# Shaping a minibinder against a Pelagibius polymer-forming cytoskeletal protein

The target is the polymer-forming cytoskeletal protein from Pelagibius.

Target sequence: MAKTFQPRRPVSAVDTALGVRPGAGVLGLAKSEPASQAAEARPEGTLIVGKGIFVKGEIESCLTLVVEGRVEASLAADDLKVRKDGVFGGNAVVETASIAGEFEGDLTVRGLLTIEAGGRVKGTIRYSEIVIQSGGQIRGDVGLIPALVADEDVA

Starting binder sequence: GSVTLELEYRPRDRSYSFSFRAGRMRLRLEITGPDPSVEIPSARVARAVRRAFPEARRDPGRRIAVSLAN

In silico complex, binder last:
Amino acid sequence: MAKTFQPRRPVSAVDTALGVRPGAGVLGLAKSEPASQAAEARPEGTLIVGKGIFVKGEIESCLTLVVEGRVEASLAADDLKVRKDGVFGGNAVVETASIAGEFEGDLTVRGLLTIEAGGRVKGTIRYSEIVIQSGGQIRGDVGLIPALVADEDVA
Amino acid sequence: GSVTLELEYRPRDRSYSFSFRAGRMRLRLEITGPDPSVEIPSARVARAVRRAFPEARRDPGRRIAVSLAN
Repeated sequence: MAKTFQPRRPVSAVDTALGVRPGAGVLGLAKSEPASQAAEARPEGTLIVGKGIFVKGEIESCLTLVVEGRVEASLAADDLKVRKDGVFGGNAVVETASIAGEFEGDLTVRGLLTIEAGGRVKGTIRYSEIVIQSGGQIRGDVGLIPALVADEDVA
Repeated sequence: GSVTLELEYRPRDRSYSFSFRAGRMRLRLEITGPDPSVEIPSARVARAVRRAFPEARRDPGRRIAVSLAN
């Protein structure tokens, strides 16, 4: 007994390109499956401000901000990268930073601040570790992130 | 979670008011430039943003809102 087909009306794609008679019967069921599934399932939370763009405002909880244009903002992010032609002004609190362009304002880097060749940083700058490559510049009120504990204040 | 975007063109300043939320990320930006855009790494979001800019320019002062599942 070659069983095979007691197909209940296929509500889903069943057999024979059904619609054996195109444009008649029930068709459009199991026709084409677009494999348009180029799934880019890795949002990195990276924000890029491109050349020629000026952005002003607030940026919170970004993973990485890459500045190739100009930004005037309050920034909270994990990583700040100011590329060679980029300019950032305002205040930024980050875990790491790499400055090849210009930064002016308040910068707090809880981990490593790298000032690359040609980078210029000015303002109130606080960090845990700093690397200044040849040609990098830093000016202003510069120092380590203060300890939260008032250890010398005991009377 | 969802992604929301609001965009309004302000002709007096030749700028866009741009608000964006995705998870904990929040952006409130004024964007100026010859090709005003902000690159966000999701292709779907980037496409929605790209389509929203000309629509906002056609109807100044109107807040364009887009919601995407992500």

Nothing here was measured; every structure and outcome is a computed prediction.

## The binder's third strand and the sheet beside it

In round 1, introducing p.Tyr16Phe, p.Ala22Arg and p.Thr32Ser is predicted to raise binding to the target. On the binder's second strand, Ala22 has no lasting target contact, whereas Arg22 lies against target Glu44 and forms a salt bridge with it. Position 16 makes no stable contact either way. On the third strand, Ser32 keeps the backbone hydrogen bond to target Phe54, and elsewhere binder Glu39 gains packing against target Ile48. The new charge pair is the likeliest contributor, though no swap is isolated here. All three go forward.

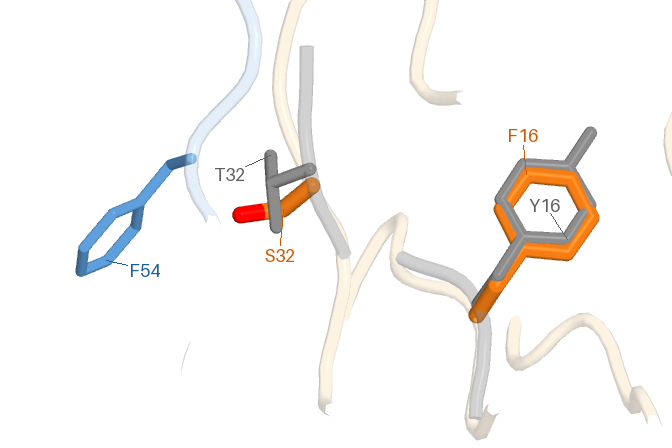
The p.Thr32Ser and p.Tyr16Phe swaps with target Phe54, the old binder laid onto the new pose, with old side chains gray, new ones orange and target residues blue. The close-ups each come from a single predicted structure, whose polar contacts are dashed; only those that persist from model to model count as bonds in the text.

In round 2, one would expect the p.Ile31Val variant to bind far more weakly than the running best. Binder Ile31, on the third strand, rests against target Val55, and with valine there the complex cannot be placed reliably. Losing a methyl group may loosen that hydrophobic contact in this particular binder, although that is a small change for so large a drop. The swap is set aside.

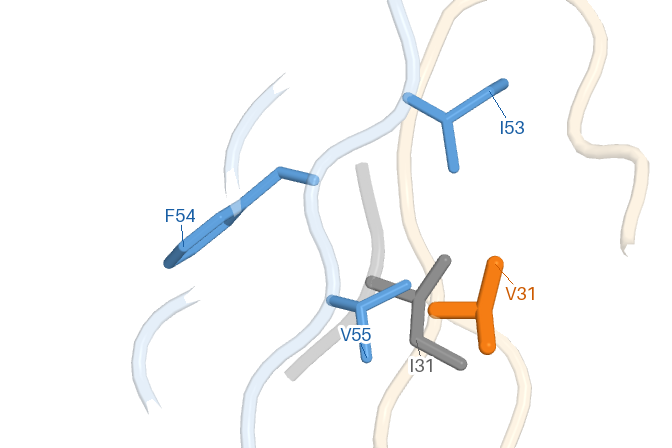
The p.Ile31Val swap beside target Ile53, Phe54 and Val55.

For p.Glu6Val, p.Ser17Asp and p.Ile31Val together in round 3, predicted binding is much lower. Binder Glu6 and Ser17, on the first and second strands, have no persistent target contacts to lose, and again no trustworthy binding mode emerges. Since p.Ile31Val alone does the same on this background, we learn only that the other two swaps do not rescue it. The running best stands.

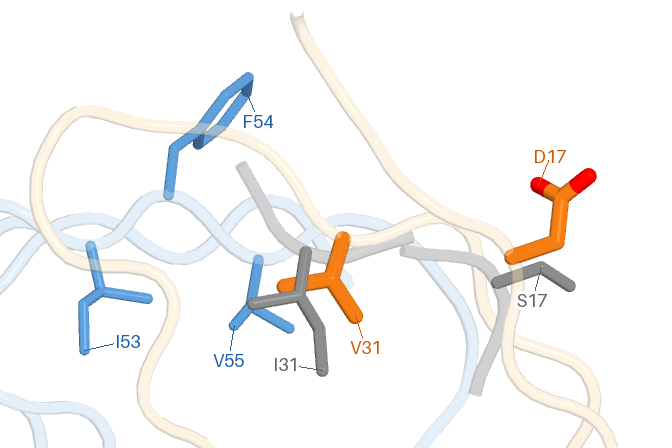
The p.Ile31Val and p.Ser17Asp swaps laid onto the earlier pose, with target Ile53, Phe54 and Val55.

Round 4 compares the p.Leu7Val and p.Asp59Asn variant with the running best, and its modelled binding is judged better. One swap shortens a side chain on the binder's first strand and the other removes a charge from a loop. Neither position engages the target before or after, so the contacts do not explain the gain. Valine's liking for strands might help the fold. Both swaps are kept.

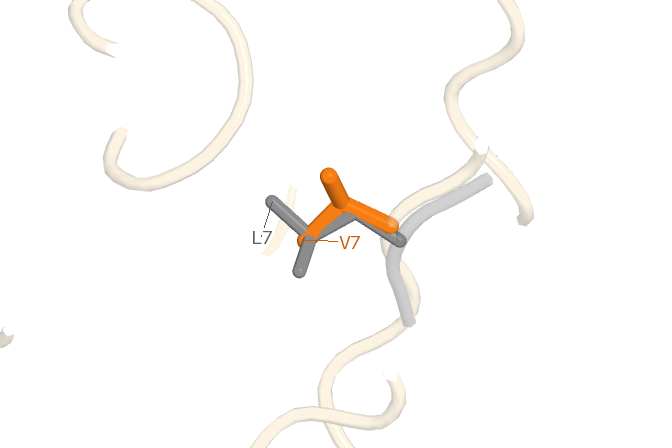
The p.Leu7Val swap, with no target residue near enough to draw.

## Around target Glu44, Gly45 and Glu58 to Cys62

As a result of p.Arg22His, p.Met25Asn and p.Ile40Gln in round 5, predicted affinity decreases sharply. In the running best, Met25 on the third strand nestles against target Gly45, Ser61 and Cys62. Binder Arg22 now only grazes target Glu44 and Gly45, and binder Ile40, in a loop, brushes target Thr46. The variant has no dependable pose. Making two hydrophobic side chains polar plausibly costs packing, but the blame cannot be divided, and none of the swaps is retained.

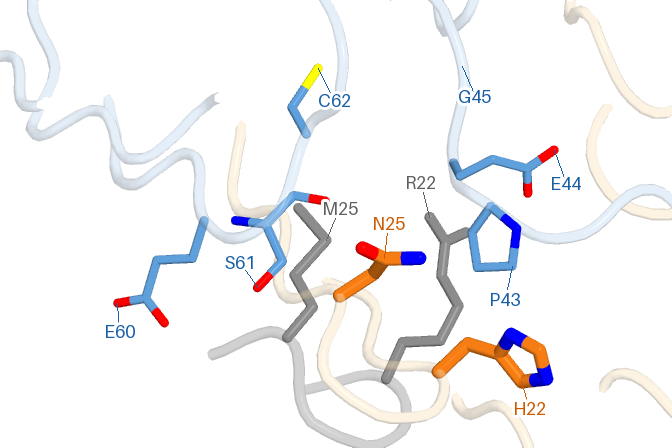
The p.Met25Asn and p.Arg22His swaps with target Pro43 to Gly45 and Glu60 to Cys62.

Introducing p.Arg14Gly in round 6 is predicted to raise binding. This position on the binder's second strand holds no stable target contact as arginine or glycine, yet farther along the strand Arg22 regains its packing against target Glu44. I would infer an indirect effect, perhaps a more flexible backbone letting the strand settle differently. Gly14 joins the running best.

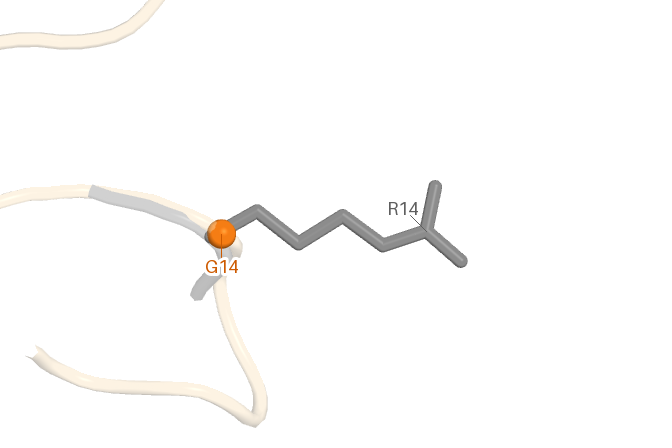
The p.Arg14Gly swap, with no target residue within drawing distance.

In round 7, one would expect the p.Arg26Gln and p.Val38Met variant to bind much more weakly than the running best. Binder Arg26 pairs its backbone with that of target Glu60, and the loop residue Val38 sits against target Leu47. The variant cannot be docked with any certainty. Glutamine removes a positive charge near an acidic stretch of the target, and methionine may be too long for valine's place. Either could be responsible, and both are dropped.

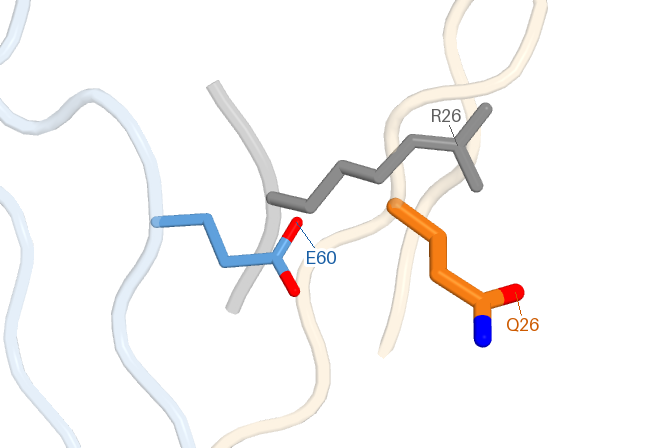
The p.Arg26Gln swap laid onto the earlier pose, next to target Glu60.

For p.Met25His in round 8, computed binding is far lower. This single swap replaces the binder methionine lying across target Gly45, Ser61 and Cys62, and it is enough to leave the binding mode unresolved. The site probably suits a flexible, nonpolar chain better than a rigid, polar ring, a reading that also fits the asparagine of round 5. Met25 stays.

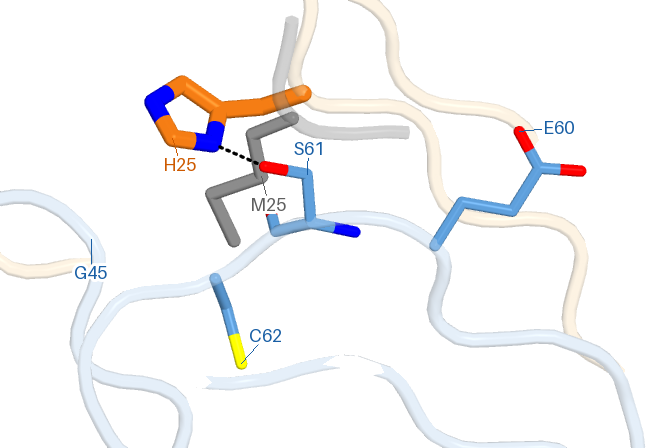
The p.Met25His swap among target Gly45, Glu60, Ser61 and Cys62.

Round 9 sets the p.Arg22Tyr and p.Arg28Met variant against the running best, and its predicted binding is judged far worse. Binder Arg22 has both packing and a salt bridge with target Glu44, whereas Tyr22 hardly reaches it. On the third strand, Met28 preserves the backbone hydrogen bond to target Glu58, but the binder as a whole shifts. The lost charge pair is the most visible suspect, though the swaps are not separated here. Neither goes forward.

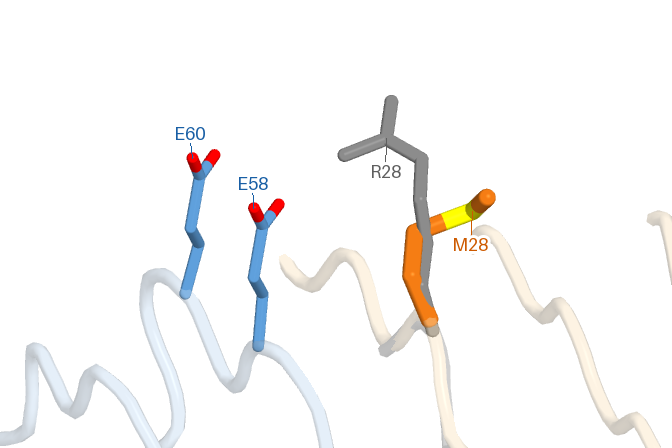
The p.Arg28Met swap with target Glu58 and Glu60.

## The strand's end, the adjoining loop and the fold behind them

With p.Ser32Thr in round 10, predicted affinity roughly holds. Restoring the binder's original threonine keeps the hydrogen bond to target Phe54, which runs between backbones and so can be made by either small hydroxyl residue. Binder Arg24 loses a backbone hydrogen bond to target Ser61 at no evident cost. This suggests that Ser32 was not the main source of the gain in round 1, but the running best keeps it.

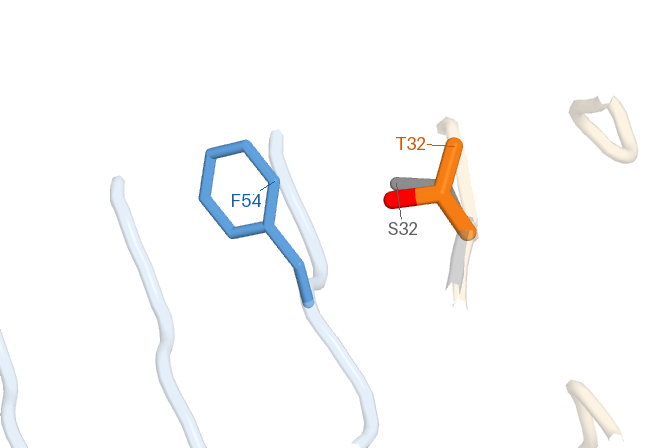
The p.Ser32Thr swap beside target Phe54.

Introducing p.Asp35Ala, p.Val38Ile and p.Glu39Tyr in round 11 is predicted to lower binding. All three lie in the binder loop after the third strand, and their contacts survive: Ala35 skims target Ile53, Ile38 meets target Leu47, and Tyr39 retains both the backbone bond and the packing with target Ile48. Binder Pro41, however, trades target Arg42 for Glu44. The loop may sit a little differently, but the contacts give no clear reason for the loss. The swaps are discarded.

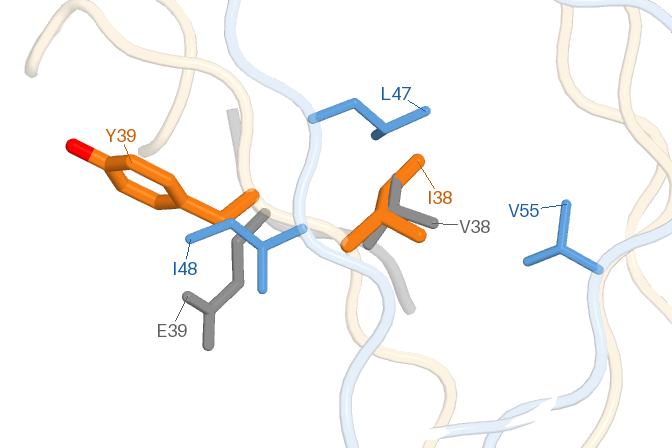
The p.Glu39Tyr and p.Val38Ile swaps with target Leu47, Ile48 and Val55, the old binder laid onto the new pose.

In round 12, one would expect the p.Val49Ile variant to bind more tightly than the running best. The position is in the binder's first helix, and neither residue holds a contact with the target, so the interface offers no explanation. An extra methyl group could fill space within the binder and steady its fold, though that is conjecture. Ile49 is carried forward.

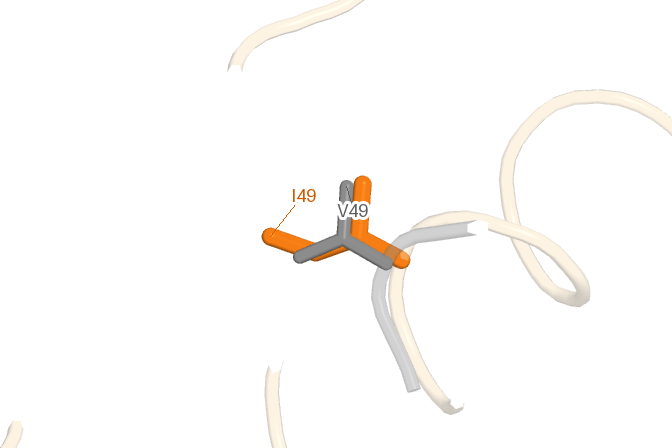
The p.Val49Ile swap, with no target residue close enough to show.

For p.Glu6Val, p.Ile31Val and p.Leu68Ile in round 13, modelled binding is higher. Binder Val31 rests against target Val55 as isoleucine did, and binder Ile40 gains contact with target Glu44. Positions 6 and 68, on the first and fourth strands, still make no lasting target contact. All three swaps enter the running best.

This is the same Val31 that fared so badly in rounds 2 and 3, the second time alongside Val6. The binder has since acquired Val7, Gly14, Ile49 and Asn59, and now Ile68. Tolerance for the shorter side chain therefore seems to depend on the surrounding fold, though we cannot tell which change supplies it.

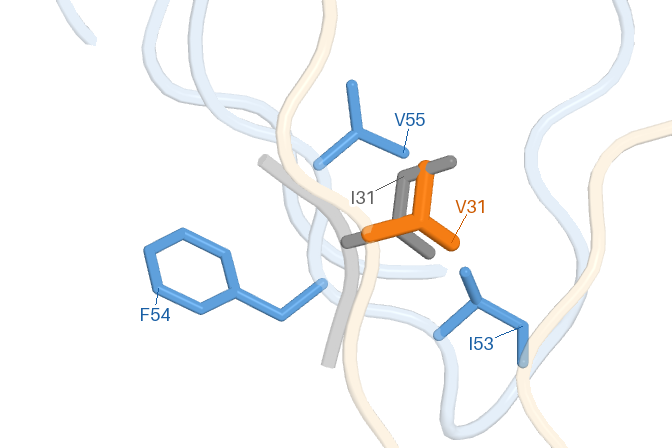
The p.Ile31Val swap with target Ile53, Phe54 and Val55.

## Along target Phe54 to Glu60 and across to Pro43

As a result of p.Arg22Glu, p.Leu29Ala and p.Ile40Leu in round 14, computed affinity falls steeply. In the running best, Arg22 lies against target Glu44 and hydrogen bonds to its backbone, Leu29 covers target Val55, Gly57 and Ile59, and Ile40 touches target Glu44 and Leu47. No convincing complex is found for the variant. Glutamate would put like charges together, and alanine would strip hydrophobic surface from the middle of the third strand. Both are plausible causes, and the reshaped loop side chain may contribute. All are rejected.

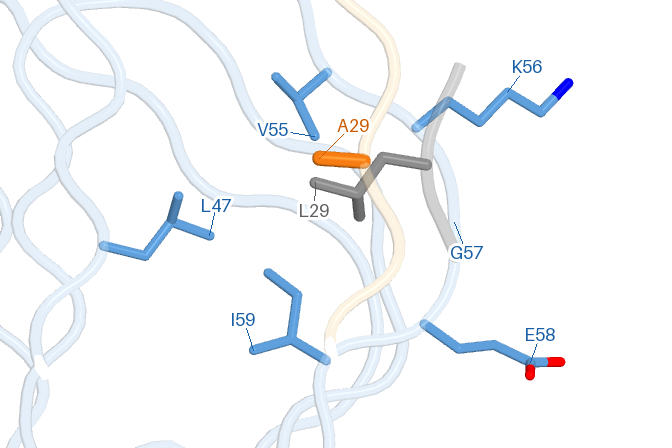
The p.Leu29Ala swap laid onto the earlier pose, with target Leu47 and Val55 to Ile59.

Introducing p.Glu30Gln in round 15 is predicted to leave binding essentially intact. Both binder residues make the same backbone hydrogen bond with target Lys56. An acid opposite a lysine looks important on paper, but the modelled contact is through the main chain, and the charge appears dispensable. With nothing gained, Glu30 remains.

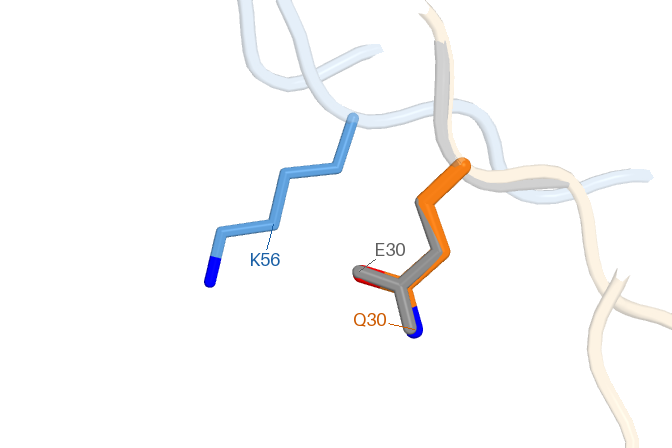
The p.Glu30Gln swap beside target Lys56.

In round 16, one would expect the p.Arg28His, p.Ser32Tyr and p.Pro41Leu variant to bind far more weakly than the running best. Beforehand, binder Arg28 has a backbone bond and a salt bridge with target Glu58, Ser32 pairs with target Phe54, and Pro41 fits against target Pro43, Thr46 and Ile48. Afterwards the pose is too uncertain to read. Losing proline's rigidity, adding a bulky ring at the strand's end or giving up the charge could each matter. None is kept.

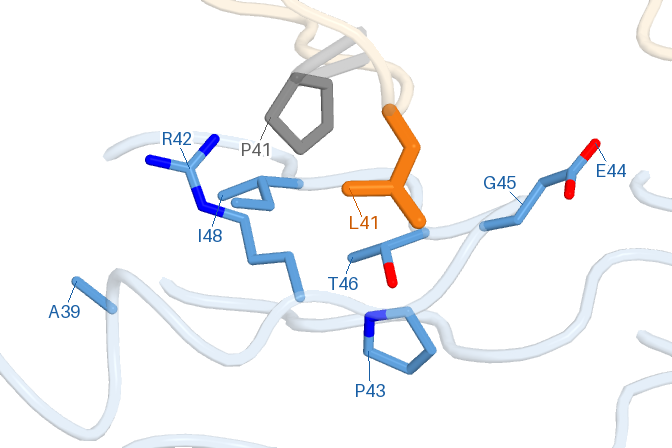
The p.Pro41Leu swap among target residues including Pro43, Glu44, Thr46 and Ile48.

For p.Arg26Lys, p.Glu39Gln and p.Ser42Thr in round 17, predicted binding is much lower. Each swap is conservative, but each falls on a contact: binder Arg26 pairs with target Glu60, Glu39 bonds to and leans on target Ile48, and Ser42 meets target Pro43 and Glu44. The variant yields no reliable arrangement, so the cause is unresolved. Keeping a positive charge at position 26 is evidently not enough to protect this combination. The running best is unchanged.

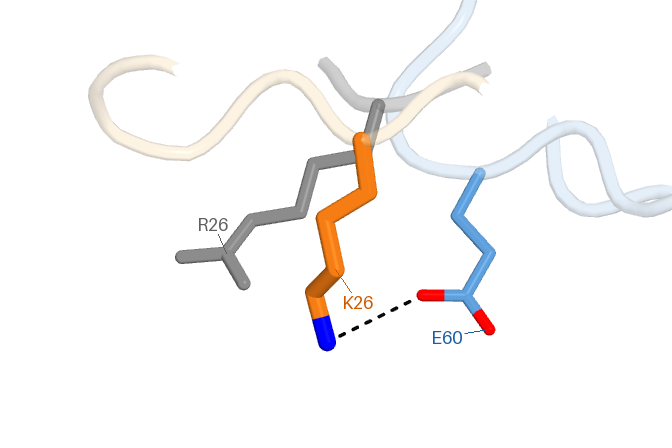
The p.Arg26Lys swap next to target Glu60.

Round 18 weighs the p.Arg28Asn and p.Pro36Arg variant against the running best, and its modelled binding is judged far worse. Binder Asn28 keeps the backbone bond to target Glu58 but loses the salt bridge, while Arg36, like the proline, only brushes target Ile53. Binder Arg24 recovers its bond to target Ser61, but Ile40 loses target Glu44 and Pro41 loses target Pro43. Asparagine is a poor strand former, and removing proline may loosen the loop; either might explain the drop. Both are left behind.

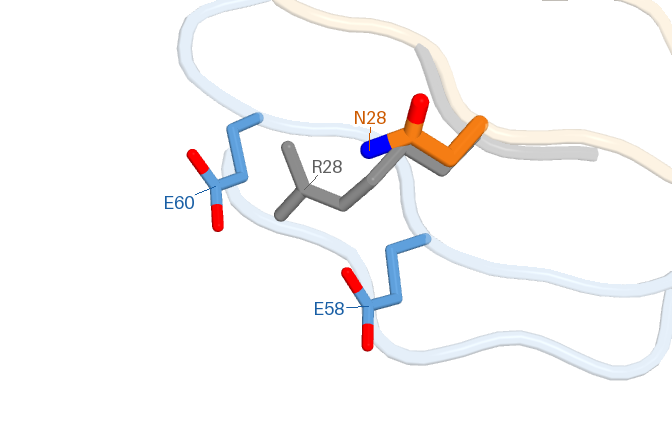
The p.Arg28Asn swap with target Glu58 and Glu60.

With p.Arg28Met alone in round 19, predicted affinity roughly holds. Binder Met28 gives up the salt bridge to target Glu58 and keeps the backbone bond, so a long, strand-compatible side chain seems sufficient. Losing that bridge is thus unlikely to explain rounds 16 and 18 by itself. Suspicion for round 9 also moves toward p.Arg22Tyr, although the background there differs. The running best keeps Arg28.

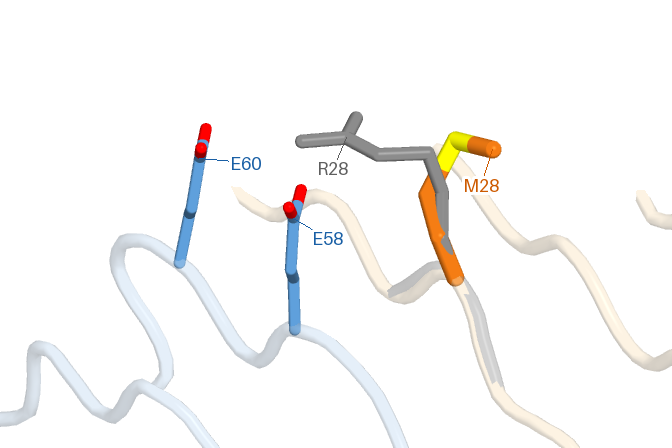
The p.Arg28Met swap beside target Glu58 and Glu60.

## The interface as a whole

The overall best is the design from round 13, which has a confidently modelled interface and is predicted to bind far better than the start. It carries p.Glu6Val, p.Leu7Val, p.Arg14Gly, p.Tyr16Phe, p.Ala22Arg, p.Ile31Val, p.Thr32Ser, p.Val49Ile, p.Asp59Asn and p.Leu68Ile.

Final binder sequence: GSVTLVVEYRPRDGSFSFSFRRGRMRLRLEVSGPDPSVEIPSARVARAIRRAFPEARRNPGRRIAVSIAN

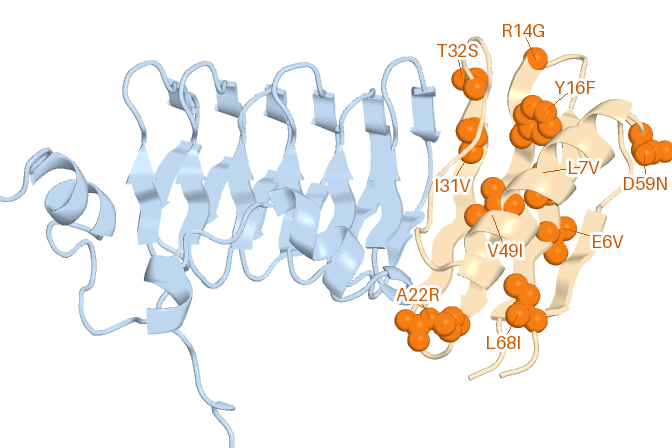
The whole final complex, with the target pale blue, the binder pale orange and side chains that differ from the start as orange spheres.

The predictions favor a binder that pairs a strand with the target's own. Binder positions 26, 28, 30 and 32 make backbone hydrogen bonds to target Glu60, Glu58, Lys56 and Phe54. Methionine at 28, glutamine at 30 and threonine at 32 are each tolerated. Arg26 is safest kept, though it was only ever changed in combination.

The intervening positions favor hydrophobic side chains: Met25 against target Gly45, Ser61 and Cys62, Leu27 (never varied) against Leu47 and Ile59, Leu29 against Val55, Gly57 and Ile59, and isoleucine or, in a suitable fold, valine at 31 against Val55. Beside this strand, arginine is the favored residue at binder position 22, facing target Glu44. The binder loop from Val38 to Ser42 covers the target between Pro43 and Ile48, with Glu39 adding another backbone bond.

The predictions argue against histidine at 25 and, less directly, against asparagine there, a truncated Leu29, replacing Arg22 or remodelling the loop, since every combination that altered it fared worse. They also reward some changes away from the interface, so a swap is best judged in the binder that will carry it.